Scientist: The target is molybdenum cofactor guanylyltransferase from Acidiferrobacter, possibly just one domain of it. The site combines proline-containing loops with helices bearing charged side chains, and our design is a 65-residue minibinder.

Target sequence: MDEGGLPVTGVVLAGGAGRRMGGQDKGFVAWSGEPLIHIAVRRLAGLPQVIISANRSLARYRALGYEVVSDDDGDDFAGPLAGLRAAFRHAAHPWVLSVPVDTPCLPSDLVTRLWASRITRGLVVARSPYGPEPLVCLADACLGARLEEYWRAGGRRAQEWFVGADMAWFDLTAAEAANCNEPADLR

Starting binder: MNLDDPADREFLRRYRYYFRLMEYYSDLALRTFGGPDYPRYYRLYRRYKRKIYDLWDEYARRKRR

A model of the two together, with the target as the first chain:
């Protein structure tokens, strides 16, 4: 279920561990017969802007019809905060909602539920029974300037940055937070 | 950041000013989303957001030597 017309930039974070396992970009690995990137962008359907944050396979992602952004250090894996930082910089709308490409089981009503929990000048960060899921969040885009402060002071840890902001948790079940880094036995 | 450095004090003055404007126009854009005033407030929000990122880029160049 979509909430079309929300003032939200959706972001798929596809740049993380995508070179593992023989260098295959994880966004194009199949889950139940469908590339992960297709599932991720479908979770964001209806938003006025959807961008893909990636450091590899840029032409393939662009061929899907989405704006693609990269962080400044394409050779280095600077962690999940670097992708979020790039997302804030390029977001055209006052809110940013991010999802990682490797969480195909996120609920289909994610956008609606996160939007209902939004915090002006703050963020809502997902968590599961196993801890924070920092790549699943809805944030006031004004926080991007605060993220630049933290980053330029040497900060790199997403959980440390989140605690310094006005925030709330959004609970996912373990099943909803499942990653695609386990050997897939297709369902 | 060194508050004894006049360039850093000027950076902070401009940063705080642009940040307040960005927040102000973000609030206006959110309150008018879907209406005729949204495109104007959205463009102003984006203008001040861009100025903030330009300030950070300028600061980084100055500190790199």
């Amino acid at each position: 279920m979509d909430e079309g017309g929300l003032p939200v930039t959706g972001v798929v974070l596809a740049g993380g561990a995508g070179r593992r396992m023989g260098g295959q970009d994880k966004g194009f690995v199949a889950w139940s017969g469908e590339p992960l990137i297709h599932i991720a962008v479908r979770r964001l359907a209806g938003l006025p802007q959807v961008i893909i944050s990636a450091n590899r396979s840029l032409a393939r992602y662009r061929a899907l019809g989405y704006e693609v952004v990269s962080d400044d250090d394409g050779d280095d894996f600077a962690g999940p905060l670097a992708g979020l930082r790039a997302a804030f910089r390029h977001a055209a709308h006052p809110w940013v909602l991010s999802v990682p490409v490797d969480t195909p089981c996120l609920p289909s009503d994610l956008v609606t539920r996160l939007w209902a929990s939004r915090i002006t000048r703050g963020l809502v960060v997902a968590r599961s029974p196993y801890g924070p899921e920092p790549l699943v969040c809805l944030a006031d885009a004004c926080l991007g300037a605060r993220l630049e402060e933290y980053w330029r002071a040497g900060g790199r840890r997403a959980q440390e940055w989140f605690v310094g902001a006005d925030m709330a948790w959004f609970d996912l079940t373990a099943a909803e937070a499942a990653n695609c880094n386990e050997p897939a036995d297709l369902r | 950041m060194n508050l004894d450095d006049p360039a850093d004090r000027e950076f902070l003055r401009r940063y705080r000013y642009y940040f307040r404007l960005m927040e102000y126009y973000s609030d206006l854009a959110l309150r008018t989303f879907g209406g005729p005033d949204y495109p104007r407030y959205y463009r102003l929000y984006r203008r001040y957001k861009r100025k903030i990122y330009d300030l950070w880029d300028e600061y980084a160049r100055r500190k790199r030597r």

Colleague: All the structures and binding outcomes here come from computation rather than measurement. The binder meets the site with two helices and their connecting loop. Each trial mutates the baseline, the best binder so far, and is compared with it.

Scientist: What happens with Phe33 to His, Tyr53 to Asn and Asp57 to Trp?

Colleague: That ranks far lower. In the baseline, loop residue Phe33 rests against target Gly5, Leu6 and Pro7. On the second helix, Tyr53 meets target Arg89 and Glu148, while Asp57 forms salt bridges with target Arg89 and Arg152. The variant has no reliable placement, so which loss matters is unclear.

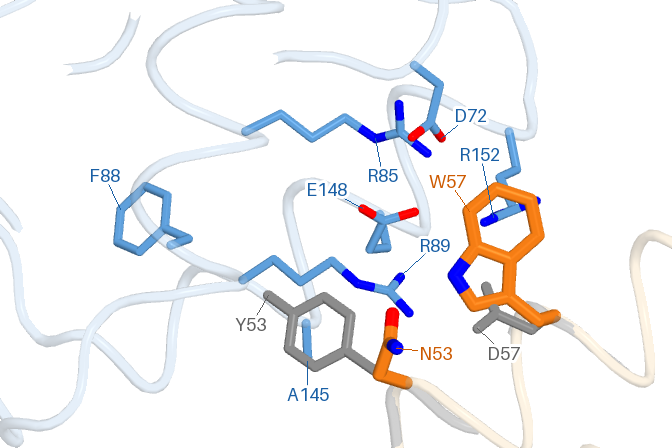
Tyr53 to Asn and Asp57 to Trp, overlaid on the baseline pose near target Arg89, Glu148 and Arg152, with old side chains gray, new ones orange and target residues blue. The close-ups each come from a single predicted structure, whose polar contacts are dashed; the discussion ignores those that don't recur across predictions.

Scientist: And Phe33 to Gln with Tyr45 to Phe?

Colleague: It ranks lower, and its pose is uncertain. Tyr45, on the second helix, normally touches target Pro94. Phenylalanine keeps that ring, so losing the ring at 33 seems the likelier cause.

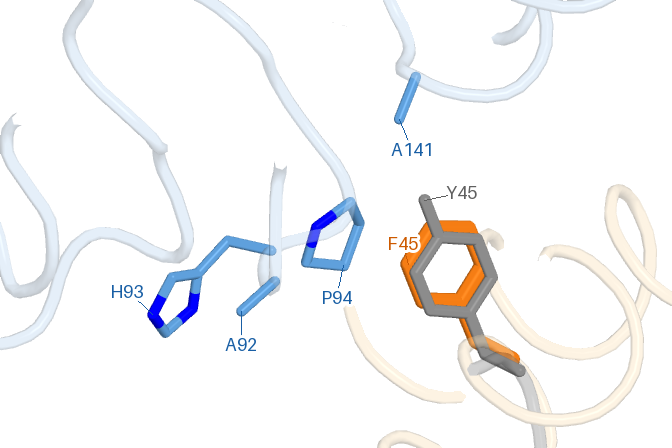
Tyr45 to Phe beside target His93 and Pro94.

Scientist: Met22 to Glu with Phe33 to Gln?

Colleague: This pair ranks far lower, with no dependable pose. Met22, on the first helix, lies against target Cys142, where burying a charge would probably be costly.

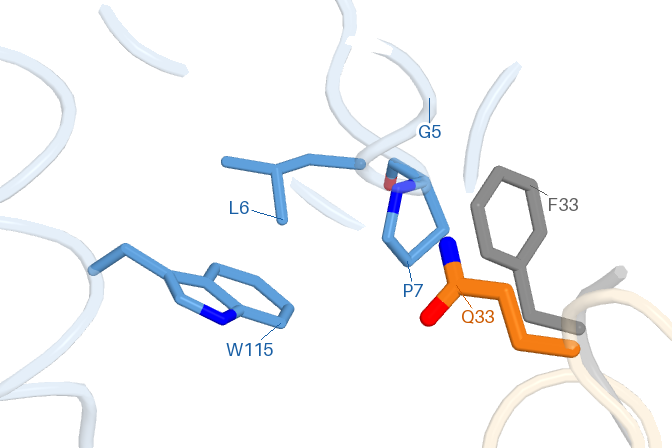
Phe33 to Gln, overlaid on the baseline pose near target Gly5, Leu6 and Pro7.

Scientist: How about Leu30 to Tyr and Phe33 to Leu?

Colleague: They rank lower. Leu30, late in the first helix, sits against target Pro94 and Trp95. Tyrosine may crowd that spot, and Leu33 may cover less of the target loop, but the new geometry is unresolved.

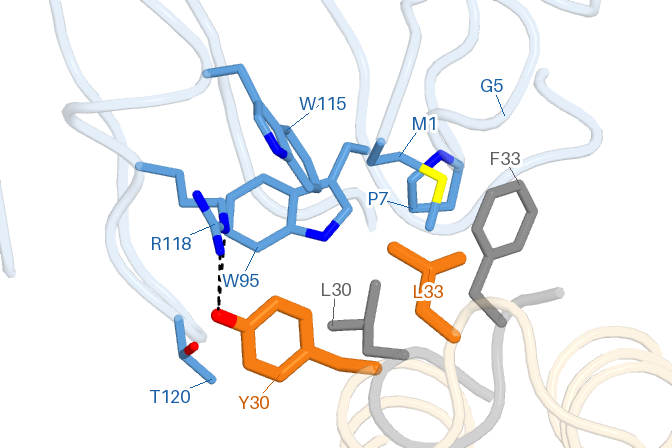
Leu30 to Tyr and Phe33 to Leu near target Pro7, Trp95 and Trp115.

Scientist: Met22 to Val with Leu30 to Met?

Colleague: The variant ranks far lower and cannot be placed confidently. Short, branched valine may miss target Cys142 and suits helices poorly, though neither mutation is isolated.

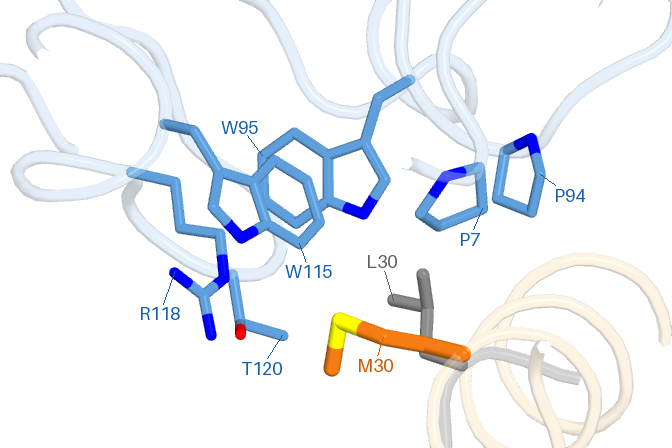
Leu30 to Met near target Pro94, Trp95 and Trp115.

Scientist: Tyr45 to His and Tyr53 to Gly?

Colleague: These also rank far lower, without a trustworthy pose. Glycine removes the ring lying against target Arg89 and may loosen the helix, while histidine offers target Pro94 a more polar partner.

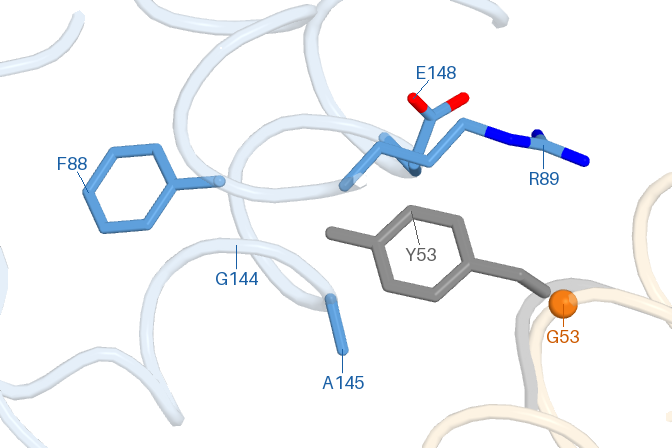
Tyr53 to Gly, overlaid on the baseline pose near target Arg89 and Glu148.

Scientist: What about Phe19 to Leu, Phe33 to Tyr and Tyr45 to Phe?

Colleague: This trial ranks far higher and becomes the baseline. Tyr33 keeps the loop packing and adds a hydrogen bond to the backbone of target Gly5. Phe45 contacts target His93 as well as Pro94. On the first helix, Leu19 only grazes target Ala145, whereas Phe19 covered it and Arg146. The new contacts plausibly help, but no single mutation can take the credit.

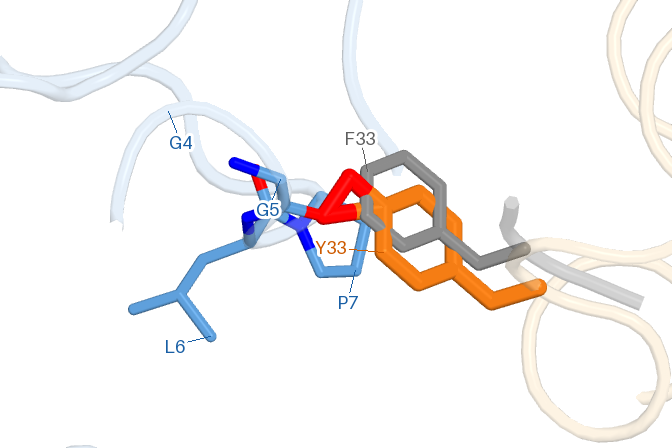
Phe33 to Tyr beside target Gly5, Leu6 and Pro7.

Scientist: Phe45 to Trp with Lys49 to Ala?

Colleague: That ranks lower. Trp45 leaves target Pro94, touching Ala92, His93 and Ala141. On the second helix, alanine loses Lys49's hydrogen bonds to the target backbone at Phe88, Arg89 and Ala91. Binder Arg50 gains a backbone bond to target Arg89, but brings like charges together.

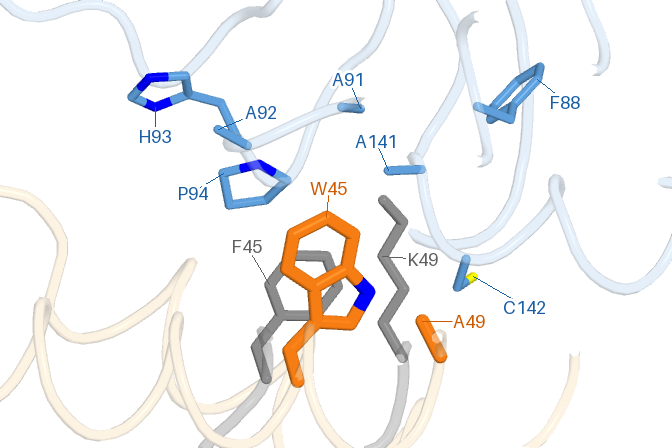
Phe45 to Trp and Lys49 to Ala near target Phe88, Ala91 and Pro94.

Scientist: Ser26 to Lys and Tyr33 to Gln?

Colleague: They rank far lower, with the placement in doubt. Ser26, on the first helix, skims target Pro94, Asp140 and Cys142. Lysine may not fit there, and glutamine again removes the loop's ring.

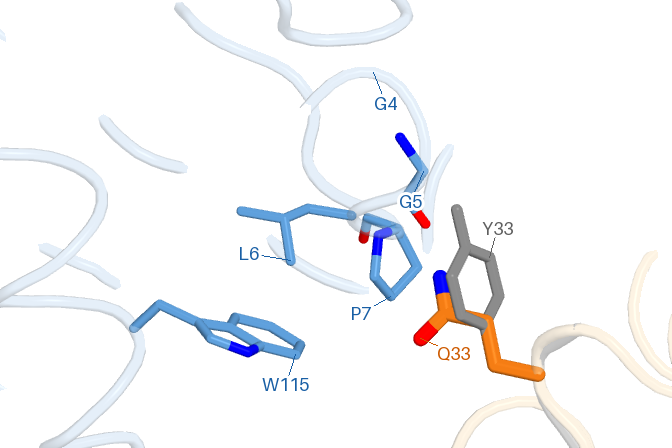
Tyr33 to Gln, overlaid on the baseline pose near target Gly5 and Pro7.

Scientist: Ala29 to Val alone?

Colleague: It ranks higher and is carried forward. Alanine, on the first helix, makes no lasting contact, whereas valine reaches target Pro94, probably filling a small nonpolar gap. Binder Met22 also gains target Ala141, and Leu30 exchanges target Pro94 and Trp95 for Trp115.

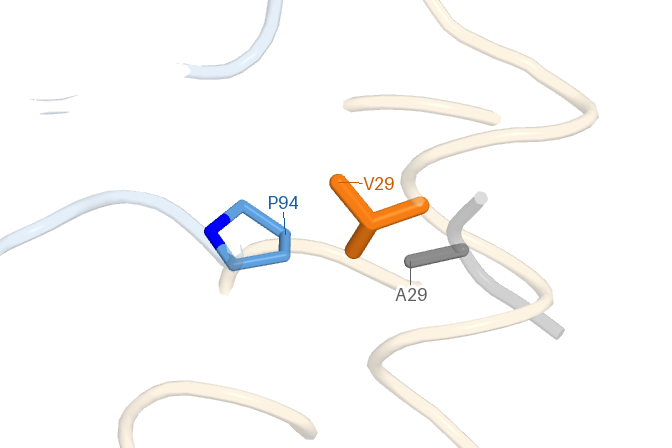
Ala29 to Val beside target Pro94.

Scientist: Arg46 to Tyr, Trp56 to Gln and Ala60 to Glu?

Colleague: These second-helix mutations rank lower. Position 46 still touches target Ala92, but Gln56 keeps only Glu148 of the target's Glu148, Glu149 and Arg152 patch. Position 60 loses a faint contact with target Arg152, and binder Tyr15 releases target Glu149. Losing tryptophan's broad face may be the main cost.

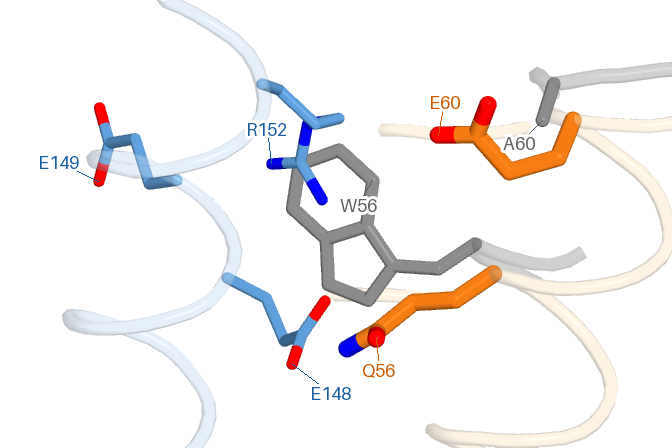
Trp56 to Gln and Ala60 to Glu near target Glu148, Glu149 and Arg152.

Scientist: Met22 to Glu, Glu23 to Gln and Tyr33 to Gln?

Colleague: The result ranks far lower, and the binder shifts. Glu22 loses target Ala141, Gln23 gives up the salt bridge to target Arg121, and Gln33 bonds to target Gly5's backbone without the ring's packing.

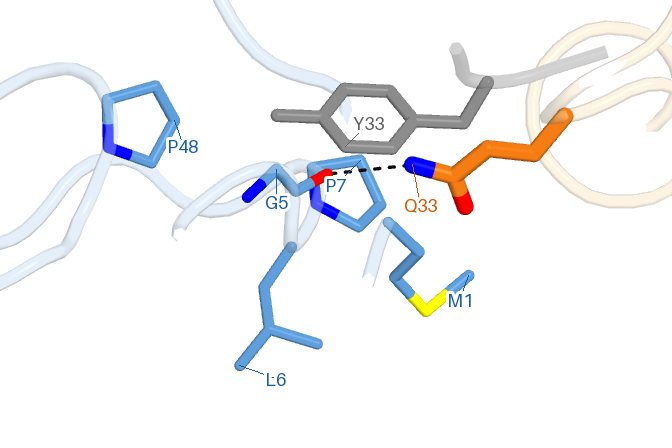
Tyr33 to Gln near target Gly5, Leu6 and Pro7.

Scientist: Asp27 to Leu with Leu30 to Phe?

Colleague: Together they rank far lower. Leucine cannot replace Asp27's salt bridge from the first helix to target Arg121. Phe30 trades target Pro7 and Trp115 for Trp95 and Arg118, perhaps because a rigid ring fits poorly.

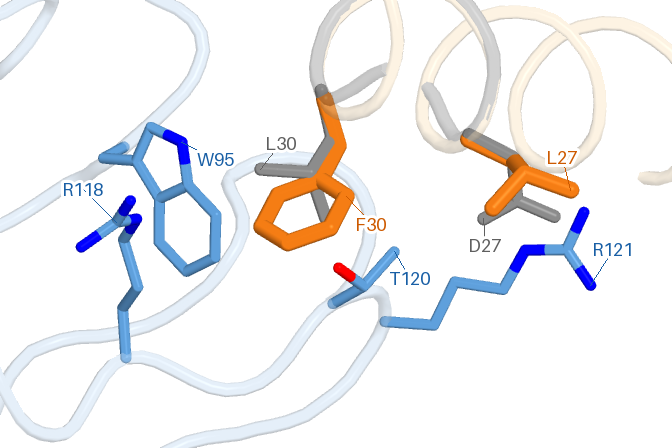
Asp27 to Leu and Leu30 to Phe near target Trp95 and Arg121, with the old binder overlaid on the new pose.

Scientist: Tyr15 to His and Asp57 to Tyr?

Colleague: That ranks about level, so the baseline stays. His15, on the first helix, loses the hydrogen bond to target Glu149 and only brushes Ala145. Tyr57 loses the salt bridge to target Arg89. The contacts don't explain why this is tolerated.

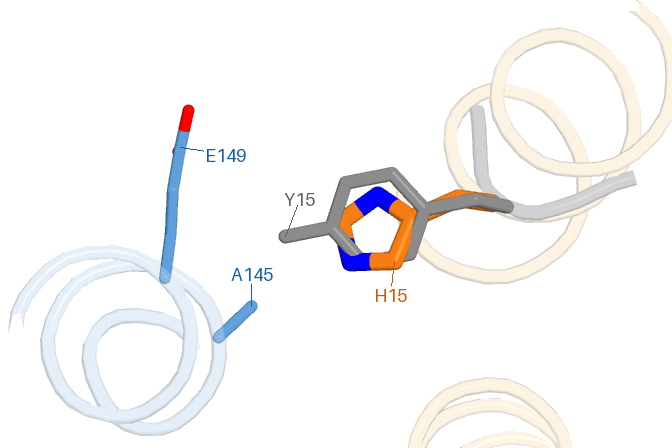
Tyr15 to His near target Ala145 and Glu149.

Scientist: Met22 to Leu alone?

Colleague: Leucine ranks lower. It keeps target Cys142 but misses Ala141, suggesting that methionine's flexible reach matters. Binder Leu30 also loses target Pro7, and binder Tyr42 stops packing against target Ala92.

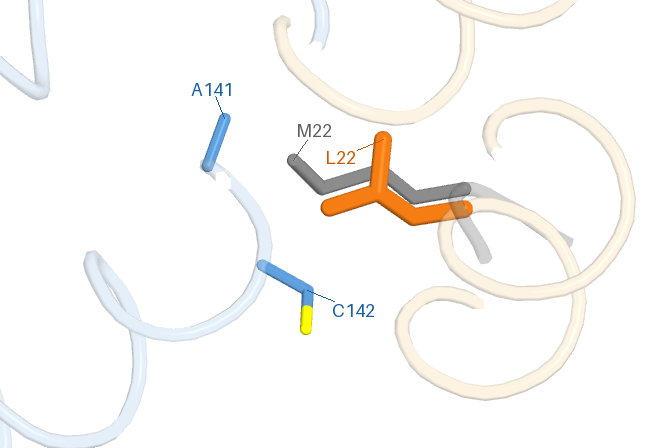
Met22 to Leu beside target Ala141 and Cys142.

Scientist: Leu30 to Met with Tyr38 to Asn?

Colleague: This ranks higher, and both mutations join the baseline. Met30 keeps target Pro7 and Trp115 and adds Pro94 and Trp95. Asn38, on the second helix, gives up a glancing contact with target His93. Binder Tyr42 moves its hydrogen bond from target Ala92 to His93 and gains Pro94, while Tyr33 loses target Leu6. Methionine's wider packing may help, which would implicate Val22 in the earlier Met30 trial.

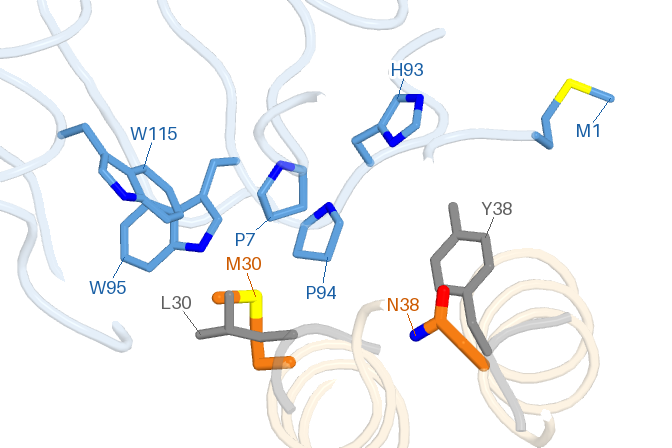
Leu30 to Met and Tyr38 to Asn near target Pro7, His93, Trp95 and Trp115.

Scientist: Glu23 to Asp and Val29 to Trp?

Colleague: The pair ranks far lower, and no reliable pose emerges. Shorter aspartate may reach target Arg121 poorly, and tryptophan may be too bulky beside target Pro94.

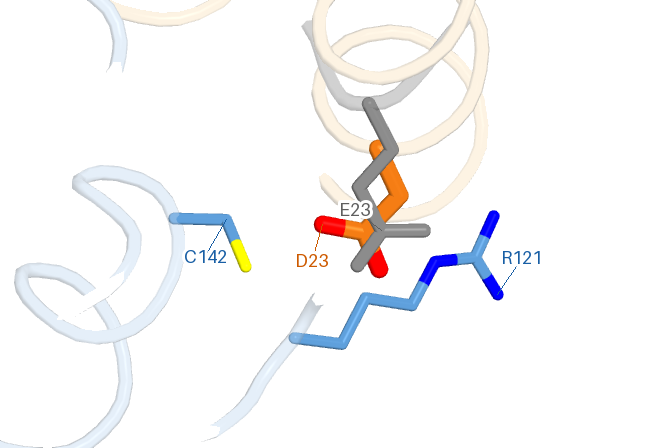
Glu23 to Asp near target Arg121 and Cys142.

Scientist: Which design is best overall?

Colleague: The one carrying Leu19, Val29, Met30, Tyr33, Asn38 and Phe45. It ranks far higher than the start, with a confidently predicted interface.

Its sequence: MNLDDPADREFLRRYRYYLRLMEYYSDLVMRTYGGPDNPRYYRLFRRYKRKIYDLWDEYARRKRR

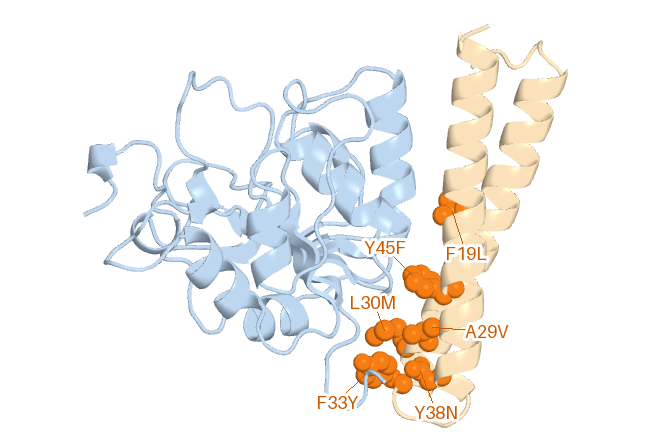
The whole final complex, with the target pale blue, the binder pale orange and side chains that differ from the start as orange spheres.

Scientist: So what does this target want from a binder?

Colleague: The predictions favor closely fitted nonpolar side chains. Single mutations support Met22 against target Ala141 and Cys142, and Val29 against target Pro94. Combined mutations suggest flexible Met30 by target Trp95 and Trp115, tyrosine or phenylalanine at 33 over target Gly5 and Pro7, and Phe45 on target His93 and Pro94.

Around these, again from combined mutations, they favor acidic Glu23 and Asp27 facing target Arg121, Lys49 donating hydrogen bonds to the target backbone, and aromatic Tyr53 and Trp56 against the target's long charged side chains. Binder positions 15 and 57 look more tolerant.

The changes to avoid, by these predictions, are charge or branching at 22, large side chains at 26 or 29, rings at 30, removing the acids at 23 and 27 or the lysine at 49, and stripping the rings from 33, 53 or 56.